# Tuning a nanobody against a DUF2000 domain-containing protein

Target sequence: MARDNHHHDPHGGGAGNGNGAPARFDTKIAVLLREDLASWQRLNVTAFLVSGLGRERPEVIGEPYADAEGTPYLPMFRQPVLVFEGTEETLTAARSRALTRALPLAVFTSDLFATGNDHDNRAAVRAVPGNQLDLVGLALHGPRNAVDRVLKGAHMHP

Starting nanobody: EVQLVESGGGLVQPGGSLRLSCAASGFTIREYIMAWYRQAPGKGRELVAGIVFQRKTKYADSVKGRFTISRDNAKNTLYLQMNSLRPEDTAVYYCAAGNGGFGLKPEDFQYWGQGTLVTVSS

A model of the two together, with the target as the first chain:
Amino acid sequence: MARDNHHHDPHGGGAGNGNGAPARFDTKIAVLLREDLASWQRLNVTAFLVSGLGRERPEVIGEPYADAEGTPYLPMFRQPVLVFEGTEETLTAARSRALTRALPLAVFTSDLFATGNDHDNRAAVRAVPGNQLDLVGLALHGPRNAVDRVLKGAHMHP
Amino acid sequence: EVQLVESGGGLVQPGGSLRLSCAASGFTIREYIMAWYRQAPGKGRELVAGIVFQRKTKYADSVKGRFTISRDNAKNTLYLQMNSLRPEDTAVYYCAAGNGGFGLKPEDFQYWGQGTLVTVSS
Repeated sequence: MARDNHHHDPHGGGAGNGNGAPARFDTKIAVLLREDLASWQRLNVTAFLVSGLGRERPEVIGEPYADAEGTPYLPMFRQPVLVFEGTEETLTAARSRALTRALPLAVFTSDLFATGNDHDNRAAVRAVPGNQLDLVGLALHGPRNAVDRVLKGAHMHP
Repeated sequence: EVQLVESGGGLVQPGGSLRLSCAASGFTIREYIMAWYRQAPGKGRELVAGIVFQRKTKYADSVKGRFTISRDNAKNTLYLQMNSLRPEDTAVYYCAAGNGGFGLKPEDFQYWGQGTLVTVSS
């Protein structure tokens, strides 16, 4: 859907269906979290991961919001963010599958909890071969079937 | 009320061992980054060891291989096993807990214990 002035349902694709079934998007935005993260870590990791998708995949960002008086607010994703969780092995496999399919991928490693700034974050990831990263979160956007294949072995976050 | 209470400090000969404990109350340590810091006389507070995620640990270079950080979530207690102690390890040791930060700098920790003194001397 081209970016335009008519958001059929900026907070979900299902609101307009006459038979009650939700509308489906051709692509998925997905976050896969390590199942043993602490509660606050899940929130922070998700926020960090999706920031790159918003910048690098502008087609997933909707129009700015406004209230009844016309006060403007920032735009957000125009489609749902699906949140999954999995084991260390699930995340490692998902990274490999995403790379094989040439899907852009955001990653978050446990080392990033021990840094303190953006420069050191990038250095911590650069210091580790990709197949040895201690992944605690991934995010990607792509065609529905491709994303589903990347997420094999993961389950919906509770 | 959130509290961190350290214990296990004392006087020990070089080459000896001590185990520090930090009992936490008012919160669940599993939900926090937990760390040990130390402060020697006339020096700033420095990181000794931290647990940033489950069993993911980080150690200061000066203690790596000699000290082991661990925690018991059921007892809500953090530990520091200190082996092969040296005079340079003499310091007040502090337990710290942090939430919402991405680092192991003192400002990343919201809760601190009062400290336990470790003296390593002949």

The target site combines aromatic residues (W40, F48, F113), charged residues (R34, D36, E88, D111, D134) and a loop at T115 and G116. The nanobody meets it with all three binding loops, CDR1 to CDR3. Numbering is sequential along each chain.

Every binding verdict comes from a prediction, and the structures too are computed rather than measured. Each variant is built on and compared with the parent sequence, the best design so far; its changes carry forward only where stated.

## 1. V52→I

Q: Does V52→I in CDR2 make a better, worse or equivalent binder?

A: Equivalent, by prediction. The larger isoleucine keeps the backbone hydrogen bond to target Q41 and the contact with A114, but no longer rests against F113.

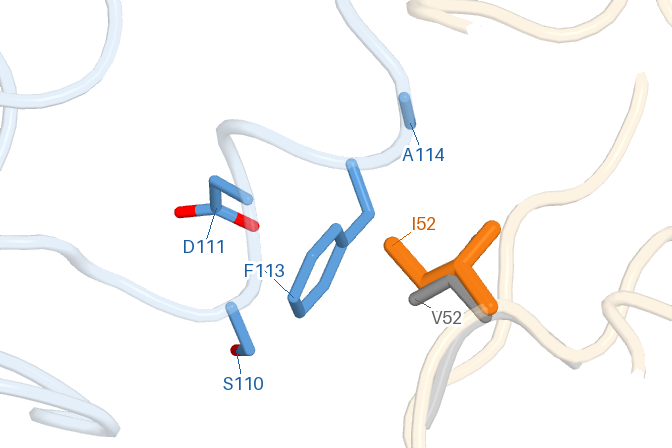
V52→I beside target F113 and A114, with the old side chain gray, the new one orange and target residues blue. In every panel, a dashed line is a polar contact in that particular model; the description keeps to bonds found in a majority of the models.

## 2. G103→S

Q: Should G103→S in CDR3 be avoided?

A: Not necessarily; it is predicted to be neutral. Like glycine, serine only grazes the target around F113 and T115. Binder F102 gains contact with target W40, while binder V52 loses target A114.

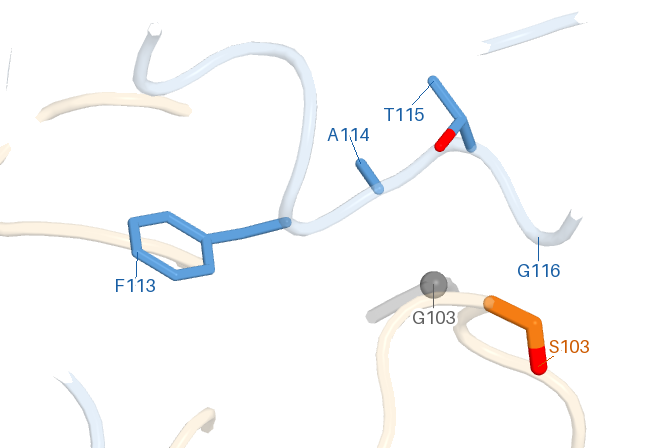
G103→S beside target F113 through G116.

## 3. G103→V

Q: Should I worry that G103→V might wreck binding?

A: Yes, binding is predicted to worsen sharply. The nanobody cannot be placed reliably, so its new contacts are unknown. Branched valine may crowd target F113 through T115, where glycine and serine fit.

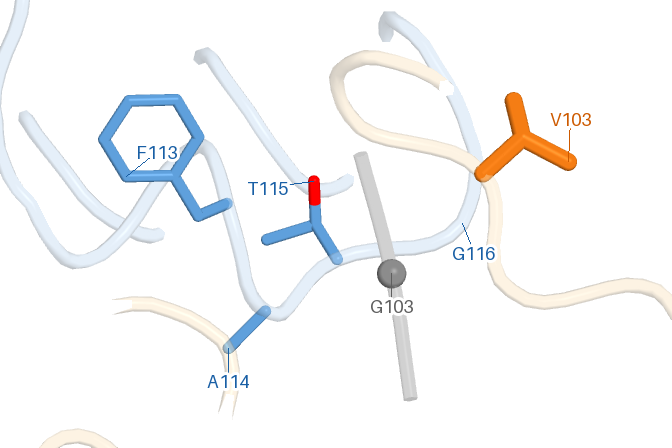
G103→V with target F113 through G116.

## 4. G101→D and G103→L

Q: Would I regret ordering G101→D with G103→L, both in CDR3?

A: Probably; predicted binding gets worse. In the parent sequence, G101 skims target W40 and G103 skims target F113 through T115. The variant has no dependable placement. Crowding at 103 is again plausible, but either change could be responsible.

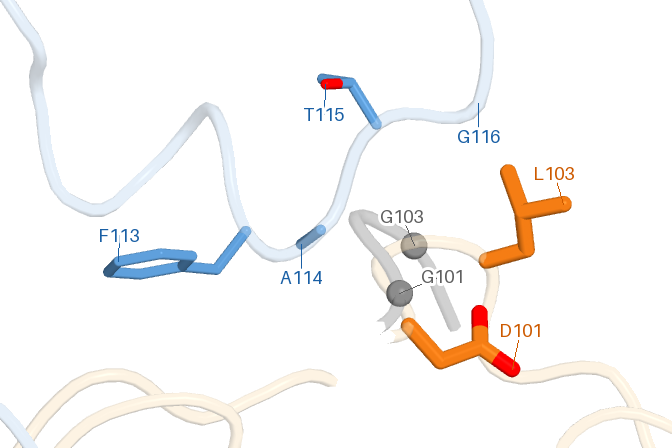
G101→D and G103→L with target F113 through G116.

## 5. G103→D and L104→V

Q: Do G103→D and L104→V in CDR3 weaken or strengthen the grip?

A: They weaken the predicted grip, and the bound arrangement becomes uncertain. Aspartate may fit poorly at 103, or the shorter valine may lose leucine's contact with target A114.

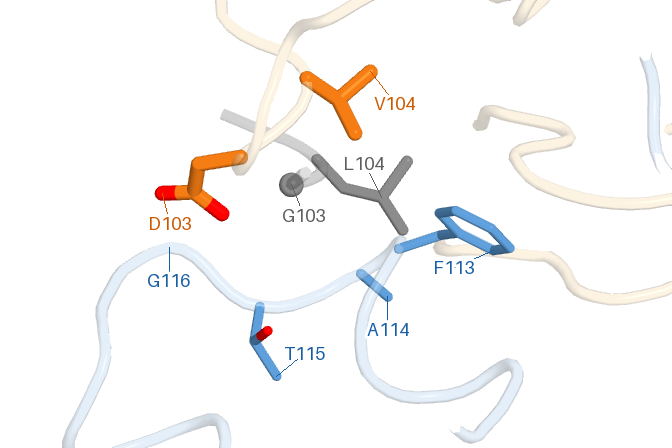
G103→D and L104→V with target F113 through G116.

## 6. V52→I and G100→Y

Q: Would V52→I in CDR2 with G100→Y in CDR3 strengthen the grip?

A: No, predicted binding stays roughly where it was. Isoleucine behaves as before, and tyrosine only brushes target W40. Binder K56 gains a hydrogen bond to target S110, while binder F102 loses its backbone bond to target G116.

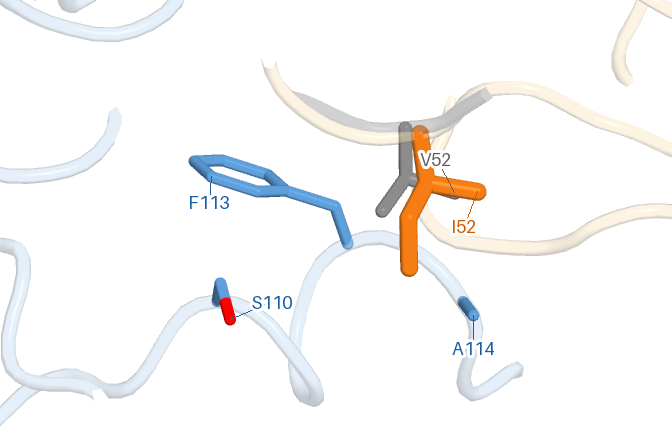
V52→I with target S110, F113 and A114.

## 7. V52→L and F102→W

Q: Is the binder better, worse or equivalent with V52→L in CDR2 and F102→W in CDR3?

A: Equivalent, as modelled. Leucine keeps target Q41 and F113 but loses A114. Tryptophan retains target F48, trades N44, F108 and F113 for G116, N117 and N121, and moves its backbone bond from G116 to T115. Binder K56 switches its salt bridge from target D111 to D134.

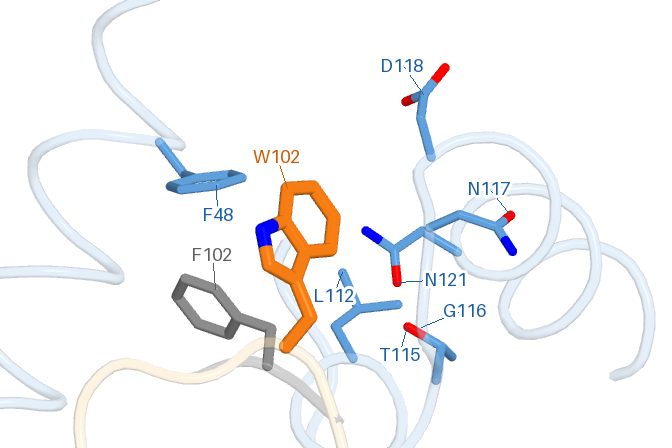
F102→W with target F48, T115, G116, N117 and N121.

## 8. E31→Y

Q: Should E31→Y in CDR1 be avoided?

A: Yes, predicted binding drops steeply. Glutamate lies against target A38 and hydrogen-bonds to both the side chain and backbone of S39. The variant yields no trustworthy bound structure, but a bulky, neutral ring probably cannot reproduce those bonds.

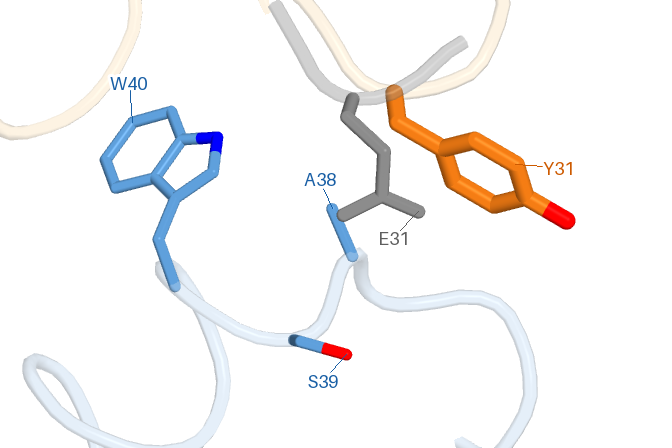
E31→Y with target A38, S39 and W40.

## 9. K58→Y and D108→S

Q: Should I worry about combining K58→Y in CDR2 with D108→S in CDR3?

A: No, predicted binding is about the same. Tyrosine keeps contact with target A114 and adds a hydrogen bond to D111. Binder F102 loses target N44, F48 and F108, perhaps offsetting that gain. Binder position 108 makes no lasting contact either way.

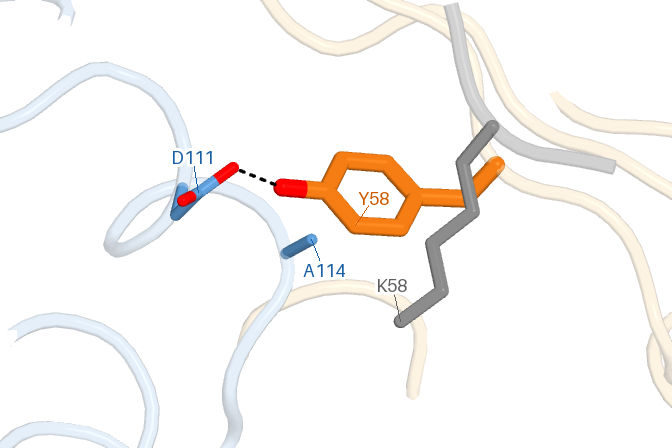
K58→Y with target D111 and A114.

## 10. N99→R and G100→Y

Q: Would I regret ordering N99→R with G100→Y in CDR3?

A: Not really; predicted binding is essentially unchanged. Arginine lies against target W40 as asparagine does, and tyrosine now joins it. Binder F102, however, loses target F108 and F113.

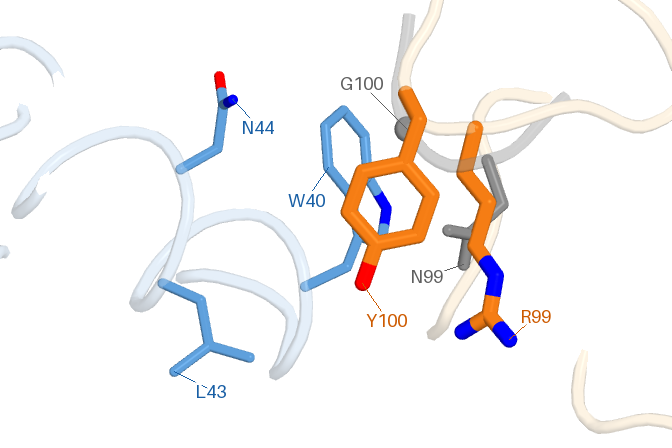
N99→R and G100→Y with target W40, L43 and N44.

## 11. F53→D and K58→M

Q: Do F53→D and K58→M in CDR2 weaken or strengthen the grip?

A: They strengthen the predicted grip, and this variant becomes the parent sequence. Phenylalanine spreads across target R34, D36, L37, S110, F113 and V136. Aspartate keeps F113, forms a salt bridge with R34 and hydrogen-bonds to S110. Methionine touches target A114 more lightly than lysine.

Nearby, binder R55 settles against target R34, and binder K56 gains a salt bridge to target D134. Charge pairing probably suits this polar patch better than a ring, although neither change is tested alone.

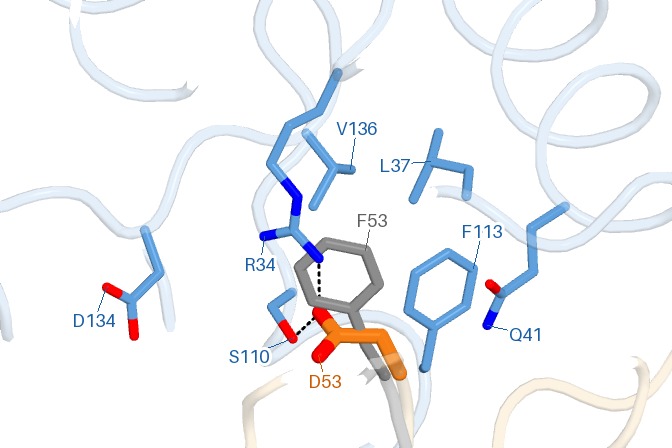
F53→D with target R34, S110, F113 and D134.

## 12. N99→K

Q: Would N99→K in CDR3 strengthen the grip?

A: Yes, predicted binding strengthens, and K99 joins the parent sequence. Both residues rest against target W40, and binder K56 loses some contact with target D111, so the contacts do not explain the gain. A cation can interact favorably with an aromatic ring, but arginine brings no benefit in the different setting of variant 10.

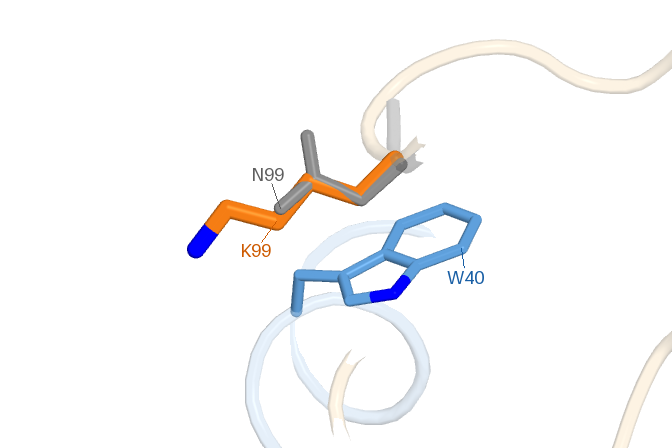
N99→K with target W40.

## 13. M58→Y and F102→L

Q: Do M58→Y in CDR2 and F102→L in CDR3 make a better, worse or equivalent binder?

A: A better one, by prediction; both changes enter the parent sequence. Tyrosine keeps target A114 and adds a hydrogen bond to D111. Phenylalanine at this stage touches target F48 and bonds through its backbone to T115 and G116. Leucine reaches both F48 and F113 and keeps the G116 bond. Y58 also appears in the neutral variant 9, so the gain may depend on leucine or on the combination.

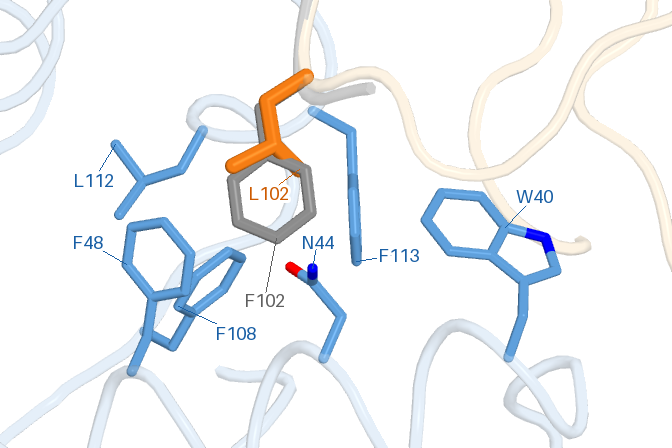
F102→L with target W40, N44, F48, F108 and F113.

## 14. E31→D and G101→V

Q: Should E31→D in CDR1 with G101→V in CDR3 be avoided?

A: Yes, predicted binding drops. Aspartate keeps the backbone bond to target W40 but loses A38 and the hydrogen bonds to S39, probably because it is too short. Valine grazes target F113 instead of W40 and may also contribute.

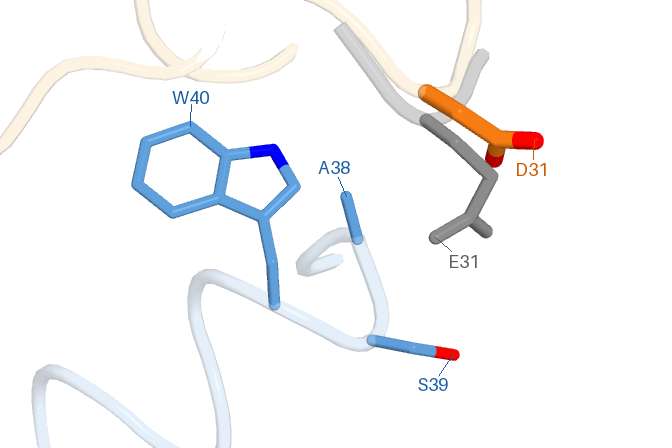
E31→D with target A38, S39 and W40.

## 15. R30→M and R55→Y

Q: Should I worry about R30→M in CDR1 with R55→Y in CDR2?

A: Yes, binding is predicted to worsen. Methionine loses the hydrogen bond to the backbone of target D36. Tyrosine removes a positive charge near target R34, but replaces salt bridges to D36 and E88 with a hydrogen bond to D36. Binder E31 also loses part of its hold on target S39. Any of these losses could matter.

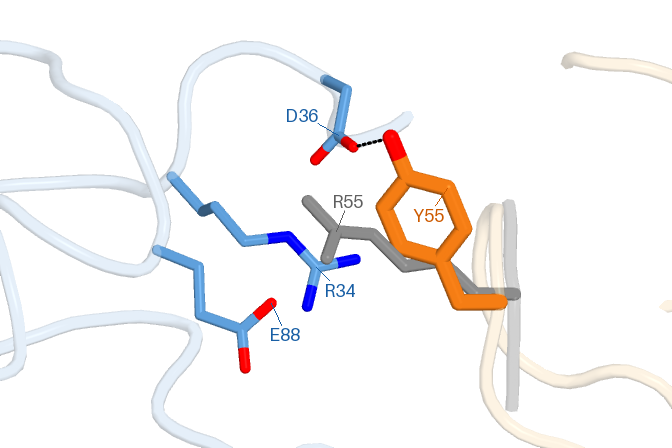
R55→Y with target R34, D36 and E88.

## 16. V52→Q

Q: Would I regret ordering V52→Q in CDR2?

A: Probably; predicted binding gets far worse. Valine sits against target F113, whereas the variant cannot be positioned with confidence. Since isoleucine and leucine are tolerated earlier, glutamine's polarity is a likelier cause than size alone.

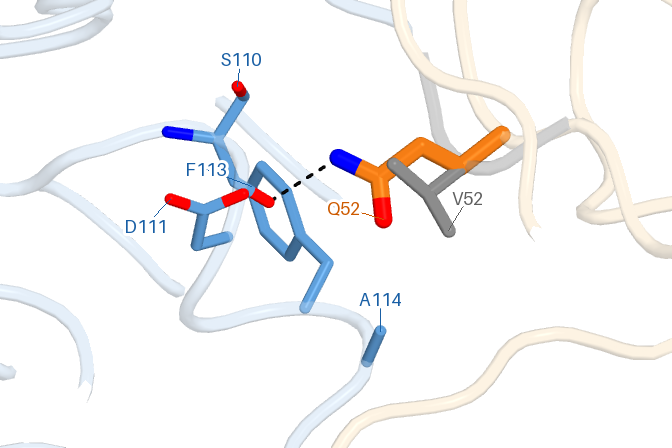
V52→Q with target S110, D111, F113 and A114.

## The resulting design

Variant 13 is the best overall. It carries F53→D, K58→Y, N99→K and F102→L, and is predicted to bind far better than the start, with a confidently modelled interface.

Final sequence: EVQLVESGGGLVQPGGSLRLSCAASGFTIREYIMAWYRQAPGKGRELVAGIVDQRKTYYADSVKGRFTISRDNAKNTLYLQMNSLRPEDTAVYYCAAGKGGLGLKPEDFQYWGQGTLVTVSS

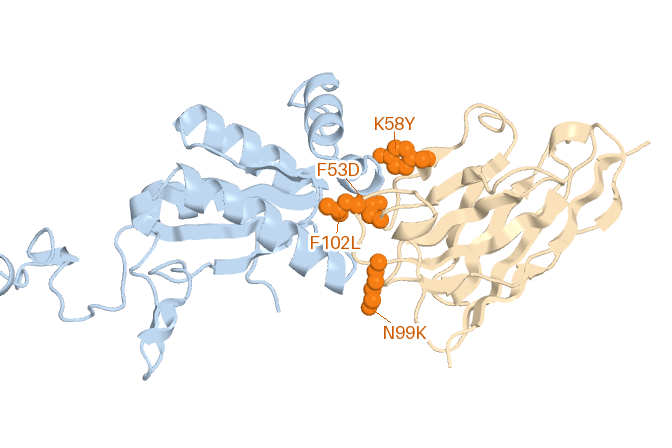
The final complex, with the target pale blue, the binder pale orange and side chains that differ from the start as orange spheres.

## What this target wants

In CDR1, the predictions favor glutamate at 31, long enough to hydrogen-bond to target S39. In CDR2, they favor an aliphatic residue at 52 beside target F113 and A114, within a polar network: binder D53 pairs with target R34, binder R55 with target D36 and E88, and binder K56 and Y58 with target D111. In CDR3, they favor lysine at 99 against target W40, a hydrophobic residue such as leucine at 102 against target F48 and F113, and glycine or serine at 103. Support for D53, Y58 and L102 comes from paired changes, and K56 is never varied.

The predictions argue against tyrosine at 31, glutamine at 52 and valine at 103. Paired changes also caution against shortening E31, placing leucine or aspartate at 103, or removing R30 and R55 together.